The binder covered the exposed edge of a β-sheet in a lipoate–protein ligase from a Desulfurococcaceae archaeon, along with an adjoining helix. Hydrophobic side chains and free backbone groups lay in the middle of this surface, with charges around the rim.

Target: MSEALIICDEKKRVGGKIVKVCVKLRDDLVERVMISGDFFVDPAEKFEELLQELSCMRIRKDEVVTVVAELLKKKELEFSGVTTEDILEVLNKILQ

Starting binder: SEEEEEAIERLEKWAEKNGYEVKPSPGGEFIYVYKKNKRKYKYFFDLELLKRFLKKVEKEEKQ

Structure prediction before any mutation:
Amino acid sequence: MSEALIICDEKKRVGGKIVKVCVKLRDDLVERVMISGDFFVDPAEKFEELLQELSCMRIRKDEVVTVVAELLKKKELEFSGVTTEDILEVLNKILQ
Amino acid sequence: SEEEEEAIERLEKWAEKNGYEVKPSPGGEFIYVYKKNKRKYKYFFDLELLKRFLKKVEKEEKQ
């Protein structure tokens, strides 16, 4: 039985909101990407879909930033208080 | 867990007082907080963020 590794980091913008990203890895595959924080996102159901899809896609560690970037664009999500760049920045730091 | 259940109960009480709805994520890892009658999320709590939020509001209530 392989062990899972969870790596988290966060970013707070001056005057803005907090975004926290965690990645759960098992066998060099992304088992889950967790994005949380104090921000608005619209439509909320598409954001939930994005998070669920990431857990089912069997993404390799070195692919995850690209995949998340593509899904964030595809879902046409509108964020307030944080940006998709903030999310990707934190994700990239986790995976360095 | 008991820690998680206690924190969720505290959050639900805060949300009711302040005009928010609380919903769990499908996988149970997050707790989403909406303004009532809106489709936008304001807070996405994992347990660590929830604990920080609760400490903040407890401090504010004592002041």
């Amino acid at each position: 039985m392989s062990e899972a590794l969870i790596i988290c980091d966060e970013k707070k913008r001056v005057g803005g909101k907090i975004v926290k990203v965690c990645v759960k890895l098992r066998d060099d595959l992304v088992e889950r990407v967790m994005i949380s924080g104090d921000f608005f996102v619209d439509p909320a159901e598409k954001f939930e879909e994005l998070l669920q899809e990431l857990s089912c896609m069997r993404i390799r560690k070195d692919e995850v930033v690209t995949v998340v970037a593509e899904l964030l664009k595809k879902k046409e999500l509108e964020f307030s208080g944080v940006t998709t760049e903030d999310i990707l920045e934190v994700l990239n730091k986790i995976l360095q | 867990s008991e820690e998680e259940e206690e924190a969720i109960e505290r959050l639900e009480k805060w949300a009711e007082k302040n005009g928010y709805e609380v919903k769990p994520s499908p996988g149970g890892e997050f707790i989403y907080v909406y303004k009532k009658n809106k489709r936008k999320y304001k807070y996405f709590f994992d347990l660590e963020l929830l604990k920080r939020f609760l400490k903040k509001v407890e401090k504010e209530e004592k002041q």

All structures and outcomes here were computed, and none was measured. The binder's third strand ran alongside target residues Gly37 to Phe40, and its second helix lay near target Lys20. Each candidate carried swaps in the binder and was compared with the incumbent, the best design up to then.

## Candidate 1

Tyr41Lys, Lys42Met and Tyr43Phe together increased predicted affinity and became the incumbent. The pose shifted. Lys41 replaced a hydrogen bond to target Glu48 with a salt bridge and paired its backbone with target Val41. Met42 removed a positive charge near target Lys17. Position 43 left target Asp38 for the hydrophobic patch of Val41, Phe47 and Leu51, and its backbone bonded to Ser36 and Gly37. Any of these could have contributed.

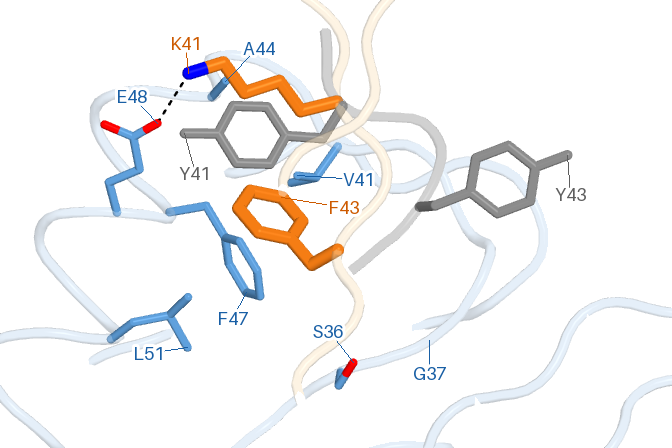
Tyr43Phe and Tyr41Lys by target Val41, Phe47, Glu48 and Leu51, with old side chains gray, new ones orange and target residues blue. The close-ups each come from a single predicted structure, whose polar contacts are dashed; the description keeps to bonds found in a majority of the models.

## Candidate 2

Phe30Leu left predicted affinity essentially unchanged, so the incumbent stayed. The ring had rested on target Leu51, which the shorter leucine only grazed, suggesting that this contact alone was worth little.

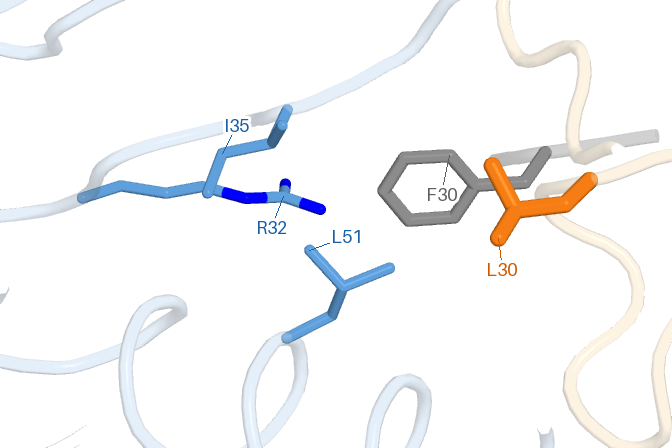
Phe30Leu near target Arg32, Ile35 and Leu51.

## Candidate 3

Predicted affinity increased with Phe45Met, which was carried forward. Methionine kept the ring's contacts with target Ile35 and Ser36, including the backbone hydrogen bond, and reached Met34. A flexible chain may have followed the sheet's surface better than a rigid ring.

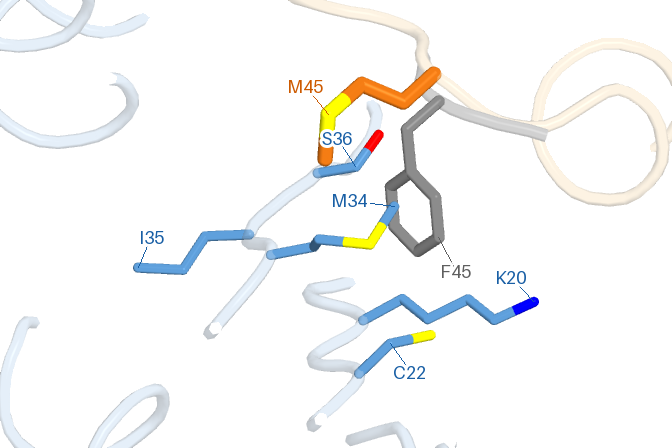
Phe45Met with target Lys20, Cys22, Met34, Ile35 and Ser36.

## Candidate 4

Asp46Gln sharply decreased predicted affinity and was dropped. Aspartate had formed a salt bridge with target Lys20. With neutral glutamine, the binder could not be placed reliably, which suggested that the charge pair anchored it.

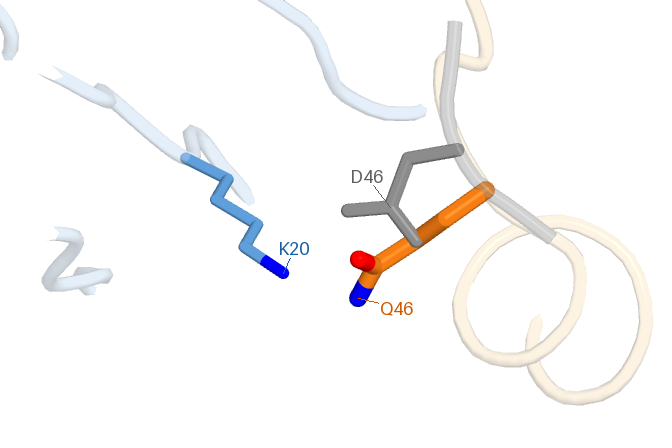
Asp46Gln beside target Lys20.

## Candidate 5

With Lys56Tyr, predicted affinity decreased steeply, and the incumbent stood. Lysine, though close to the positive target Lys17, had paired with target Asp38. Tyrosine found no lasting partner, and binder Glu48 also lost its salt bridge to target Lys20. The attraction to Asp38 apparently outweighed the nearby repulsion.

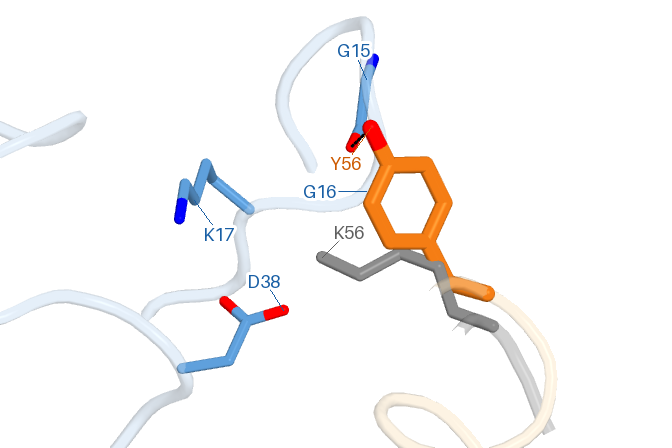
Lys56Tyr near target Lys17 and Asp38.

## Candidate 6

Phe30Arg, Phe44Tyr and Leu49Val produced a large decrease in predicted affinity and were discarded. Arg30 gave up target Leu51 and brought a like charge toward target Arg32. Position 44 moved from target Asp38 to Ser36, and the smaller Val49 lost target Ile18. The damage could not be assigned to one swap.

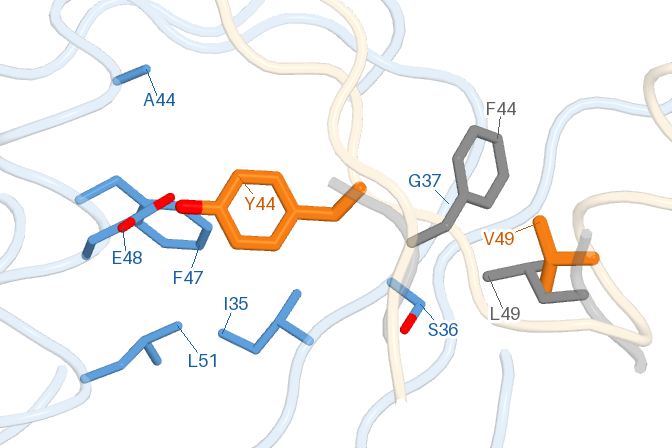
Phe44Tyr and Leu49Val with target Ile35, Ser36, Gly37 and Phe47.

## Candidate 7

Val33Ala decreased predicted affinity greatly and was not kept. Valine had only brushed target Phe40, too slight a contact to explain the result. Yet the backbones of binder Phe43 and Met45 both lost hydrogen bonds to target Ser36. Valine favors β-strands, so it may have supported the binder's own sheet.

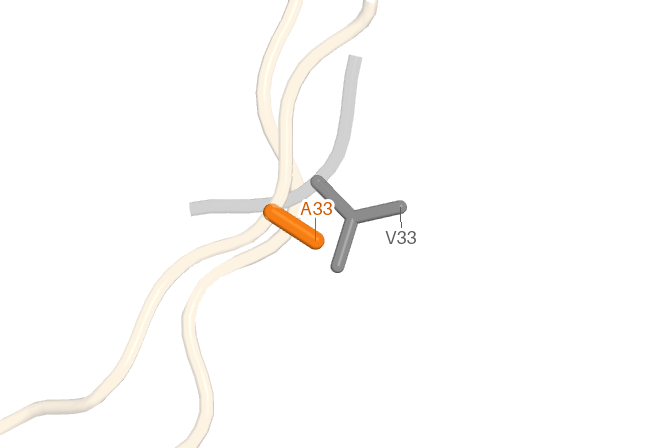
Val33Ala, with no target residue close enough to be drawn.

## Candidate 8

Predicted affinity decreased with Glu29Asn, Val33Asn and Phe53Trp, leaving the incumbent in place. Asn29 lost the salt bridge to target Arg32, while Trp53 lay against target Asp38 as phenylalanine had. Replacing Val33 again coincided with loss of the bond from binder Phe43 to target Ser36, though the swaps' effects were inseparable.

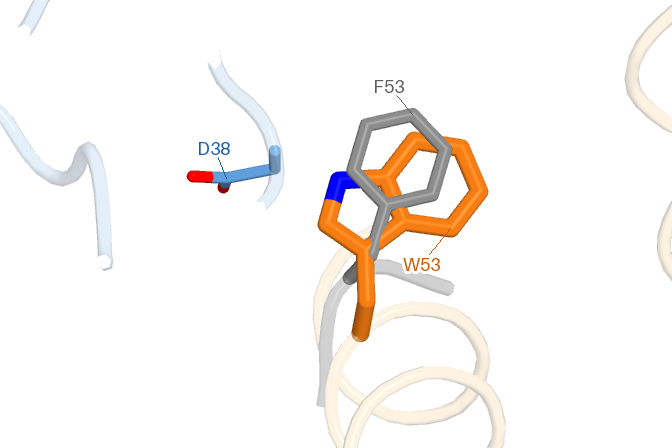
Phe53Trp against target Asp38.

## Candidate 9

Phe30Tyr increased predicted affinity and became the incumbent. The ring stayed on target Leu51 and gained Met34, while the new hydroxyl bonded to the backbone of Ile35. Neither phenylalanine nor leucine could offer that bond, making it a plausible source of the gain.

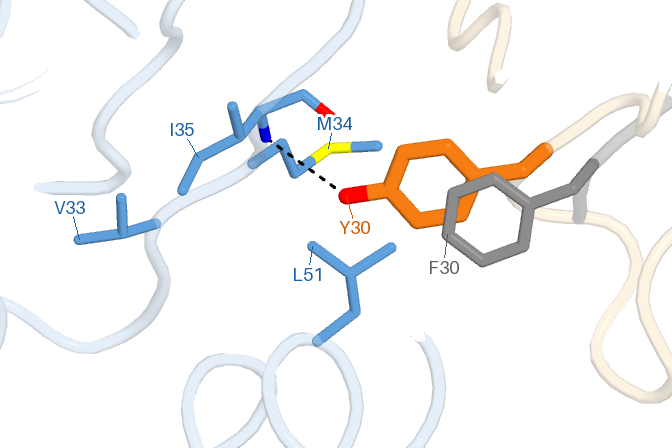
Phe30Tyr among target Met34, Ile35 and Leu51.

## Candidate 10

Met45Leu brought a decrease in predicted affinity and was set aside. In the incumbent, methionine spread across target Lys20, Cys22, Met34, Ile35 and Ser36. Leucine retained only Cys22 and Met34, and the backbone bond to Ser36 disappeared. Its shorter, branched shape probably fitted less well.

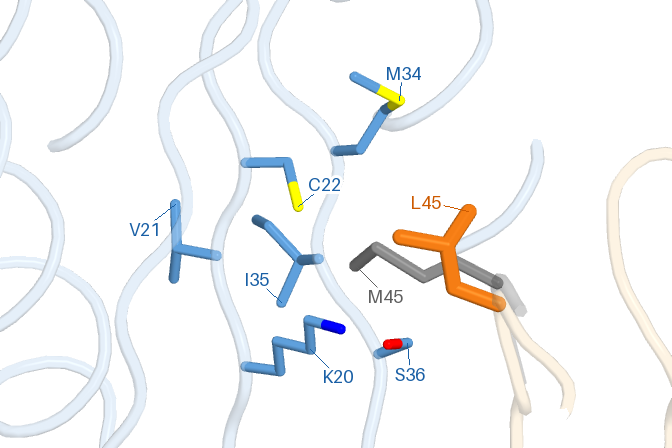
Met45Leu with target Lys20, Cys22, Met34, Ile35 and Ser36.

## Candidate 11

After Leu49Met, predicted affinity decreased, so leucine stayed. Methionine kept target Ile18 and traded Ser36 for Lys20 and Gly37. These contacts did not clearly explain the decline, though leucine's compact shape may have suited the site.

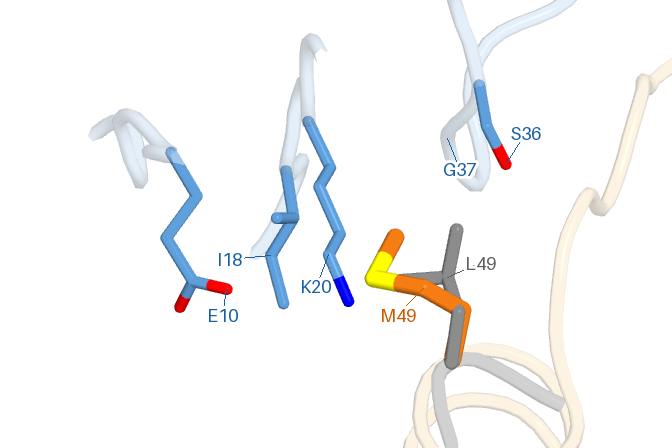
Leu49Met near target Ile18, Lys20, Ser36 and Gly37.

## Candidate 12

Tyr32Met, Phe43Tyr and Met45Lys increased predicted affinity and were adopted together. Tyr43 kept the hydrophobic patch and, although its backbone bond to target Ser36 was lost, gained hydrogen bonds to target Glu48 and the backbone of Ala44. Met32 largely withdrew from Glu48, which binder Pro26 now touched. Lys45 held on to target Met34 alone and sat near the like-charged Arg32. The tyrosine's bonds offered an appealing explanation, but no candidate isolated them.

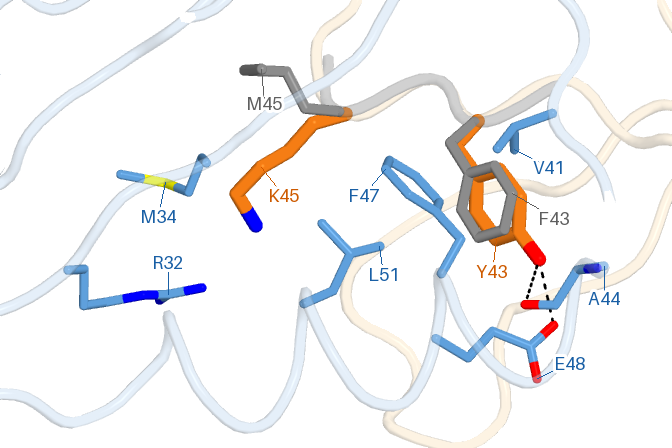
Phe43Tyr and Met45Lys with target Arg32, Met34, Ala44, Phe47 and Glu48.

## Candidate 13

Asp46Lys caused a steep decrease in predicted affinity and was rejected. It put a positive charge where aspartate had paired with target Lys20, and no dependable pose emerged. Together with the glutamine result, this pointed to a need for negative charge here.

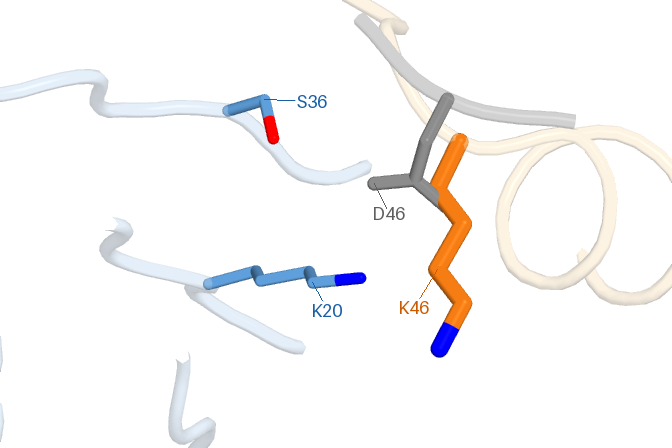
Asp46Lys near target Lys20 and Ser36.

## Candidate 14

Predicted affinity decreased heavily with Leu49Lys, and the incumbent remained. Leucine had nestled against target Ile18, Lys20, Ser36 and Gly37, whereas the lysine variant had no well-defined position on the target. A positive charge was probably unwelcome in a hydrophobic contact beside Lys20.

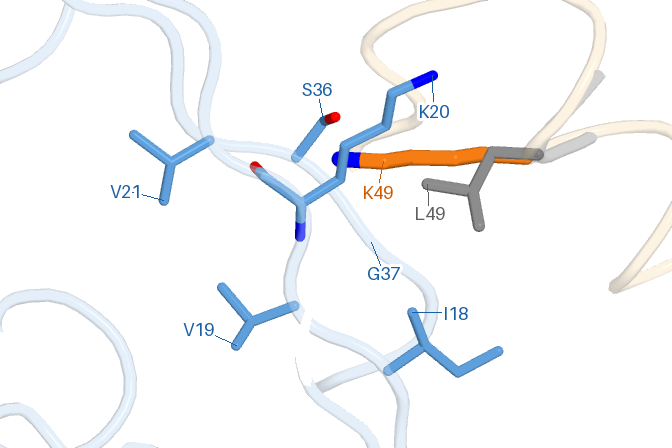
Leu49Lys, laid onto the earlier design's pose, near target Ile18, Lys20, Ser36 and Gly37.

## Candidate 15

Lys40Tyr decreased predicted affinity by a wide margin and was not retained. Tyrosine kept lysine's contact with target Phe40, touched Asp42 and hydrogen-bonded to Glu78. The added contacts did not explain the outcome, though losing a positive charge near those acids might have mattered.

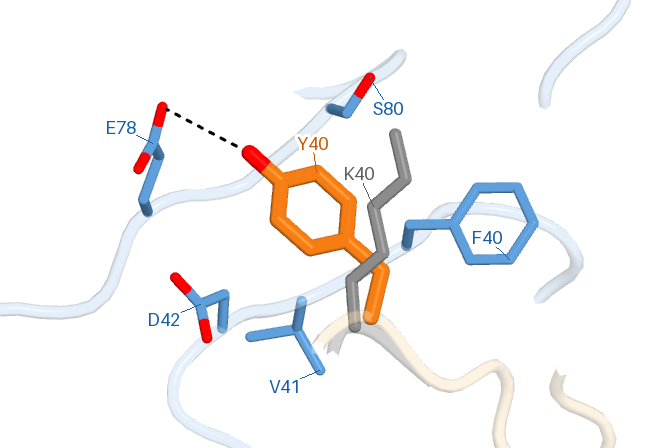
Lys40Tyr with target Phe40, Asp42 and Glu78.

## Candidate 16

With Tyr20Phe, Arg39Val and Lys56Arg came a large decrease in predicted affinity, and the incumbent held. Phe20 settled more closely on target Phe40, and Arg56 preserved the salt bridge to Asp38. Val39 exchanged a salt bridge with target Asp42 for contact with Ala44. The pose shifted, and binder Tyr43 lost its hold on target Val41 and Ala44. The missing salt bridge was a likely but unproven cause.

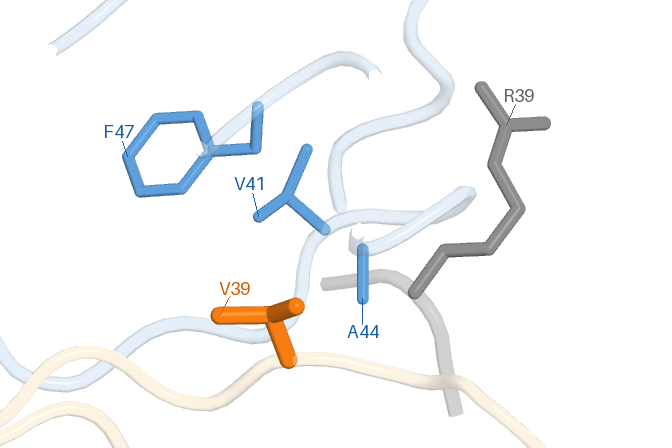
Arg39Val near target Val41, Ala44 and Phe47, with the old binder laid onto the new pose.

## The resulting design

Candidate 12 was best overall, with a confidently modelled interface and a large increase in predicted affinity over the start. It carried Phe30Tyr, Tyr32Met, Tyr41Lys, Lys42Met and Phe45Lys, and position 43 had returned to tyrosine in a new setting.

Final binder: SEEEEEAIERLEKWAEKNGYEVKPSPGGEYIMVYKKNKRKKMYFKDLELLKRFLKKVEKEEKQ

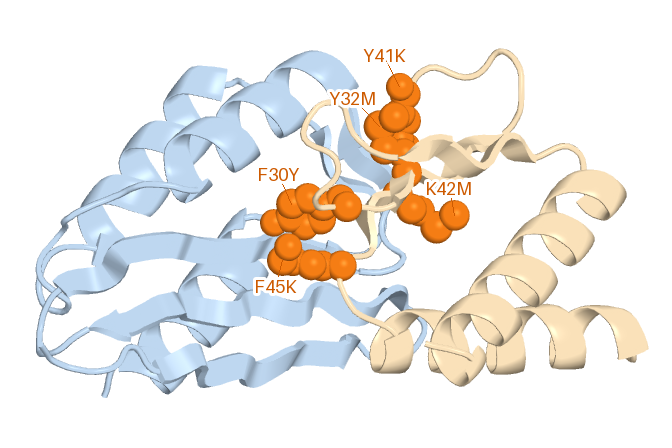
The final complex, with the target pale blue, the binder pale orange and side chains that differ from the start as orange spheres.

## What this target wants

The predictions favored a binder strand paired with target Gly37 and Val41, with an aromatic residue at binder position 43 on target Val41, Phe47 and Leu51. Tyrosines at 30 and 43 combined packing with hydrogen bonds to the target backbone. Leucine suited position 49 against target Ile18, while 45 did best with long, unbranched side chains reaching target Met34.

Around the rim, the models favored complementary charges, most clearly binder Asp46 against target Lys20 and binder Lys56 against target Asp38. Evidence for binder Arg39 against target Asp42 and binder Glu29 against target Arg32 came only from combined swaps. The predictions argued against removing those charges, putting lysine beside target Lys20, replacing binder Lys40 with tyrosine, or trimming binder Val33, despite its slight contact with the target.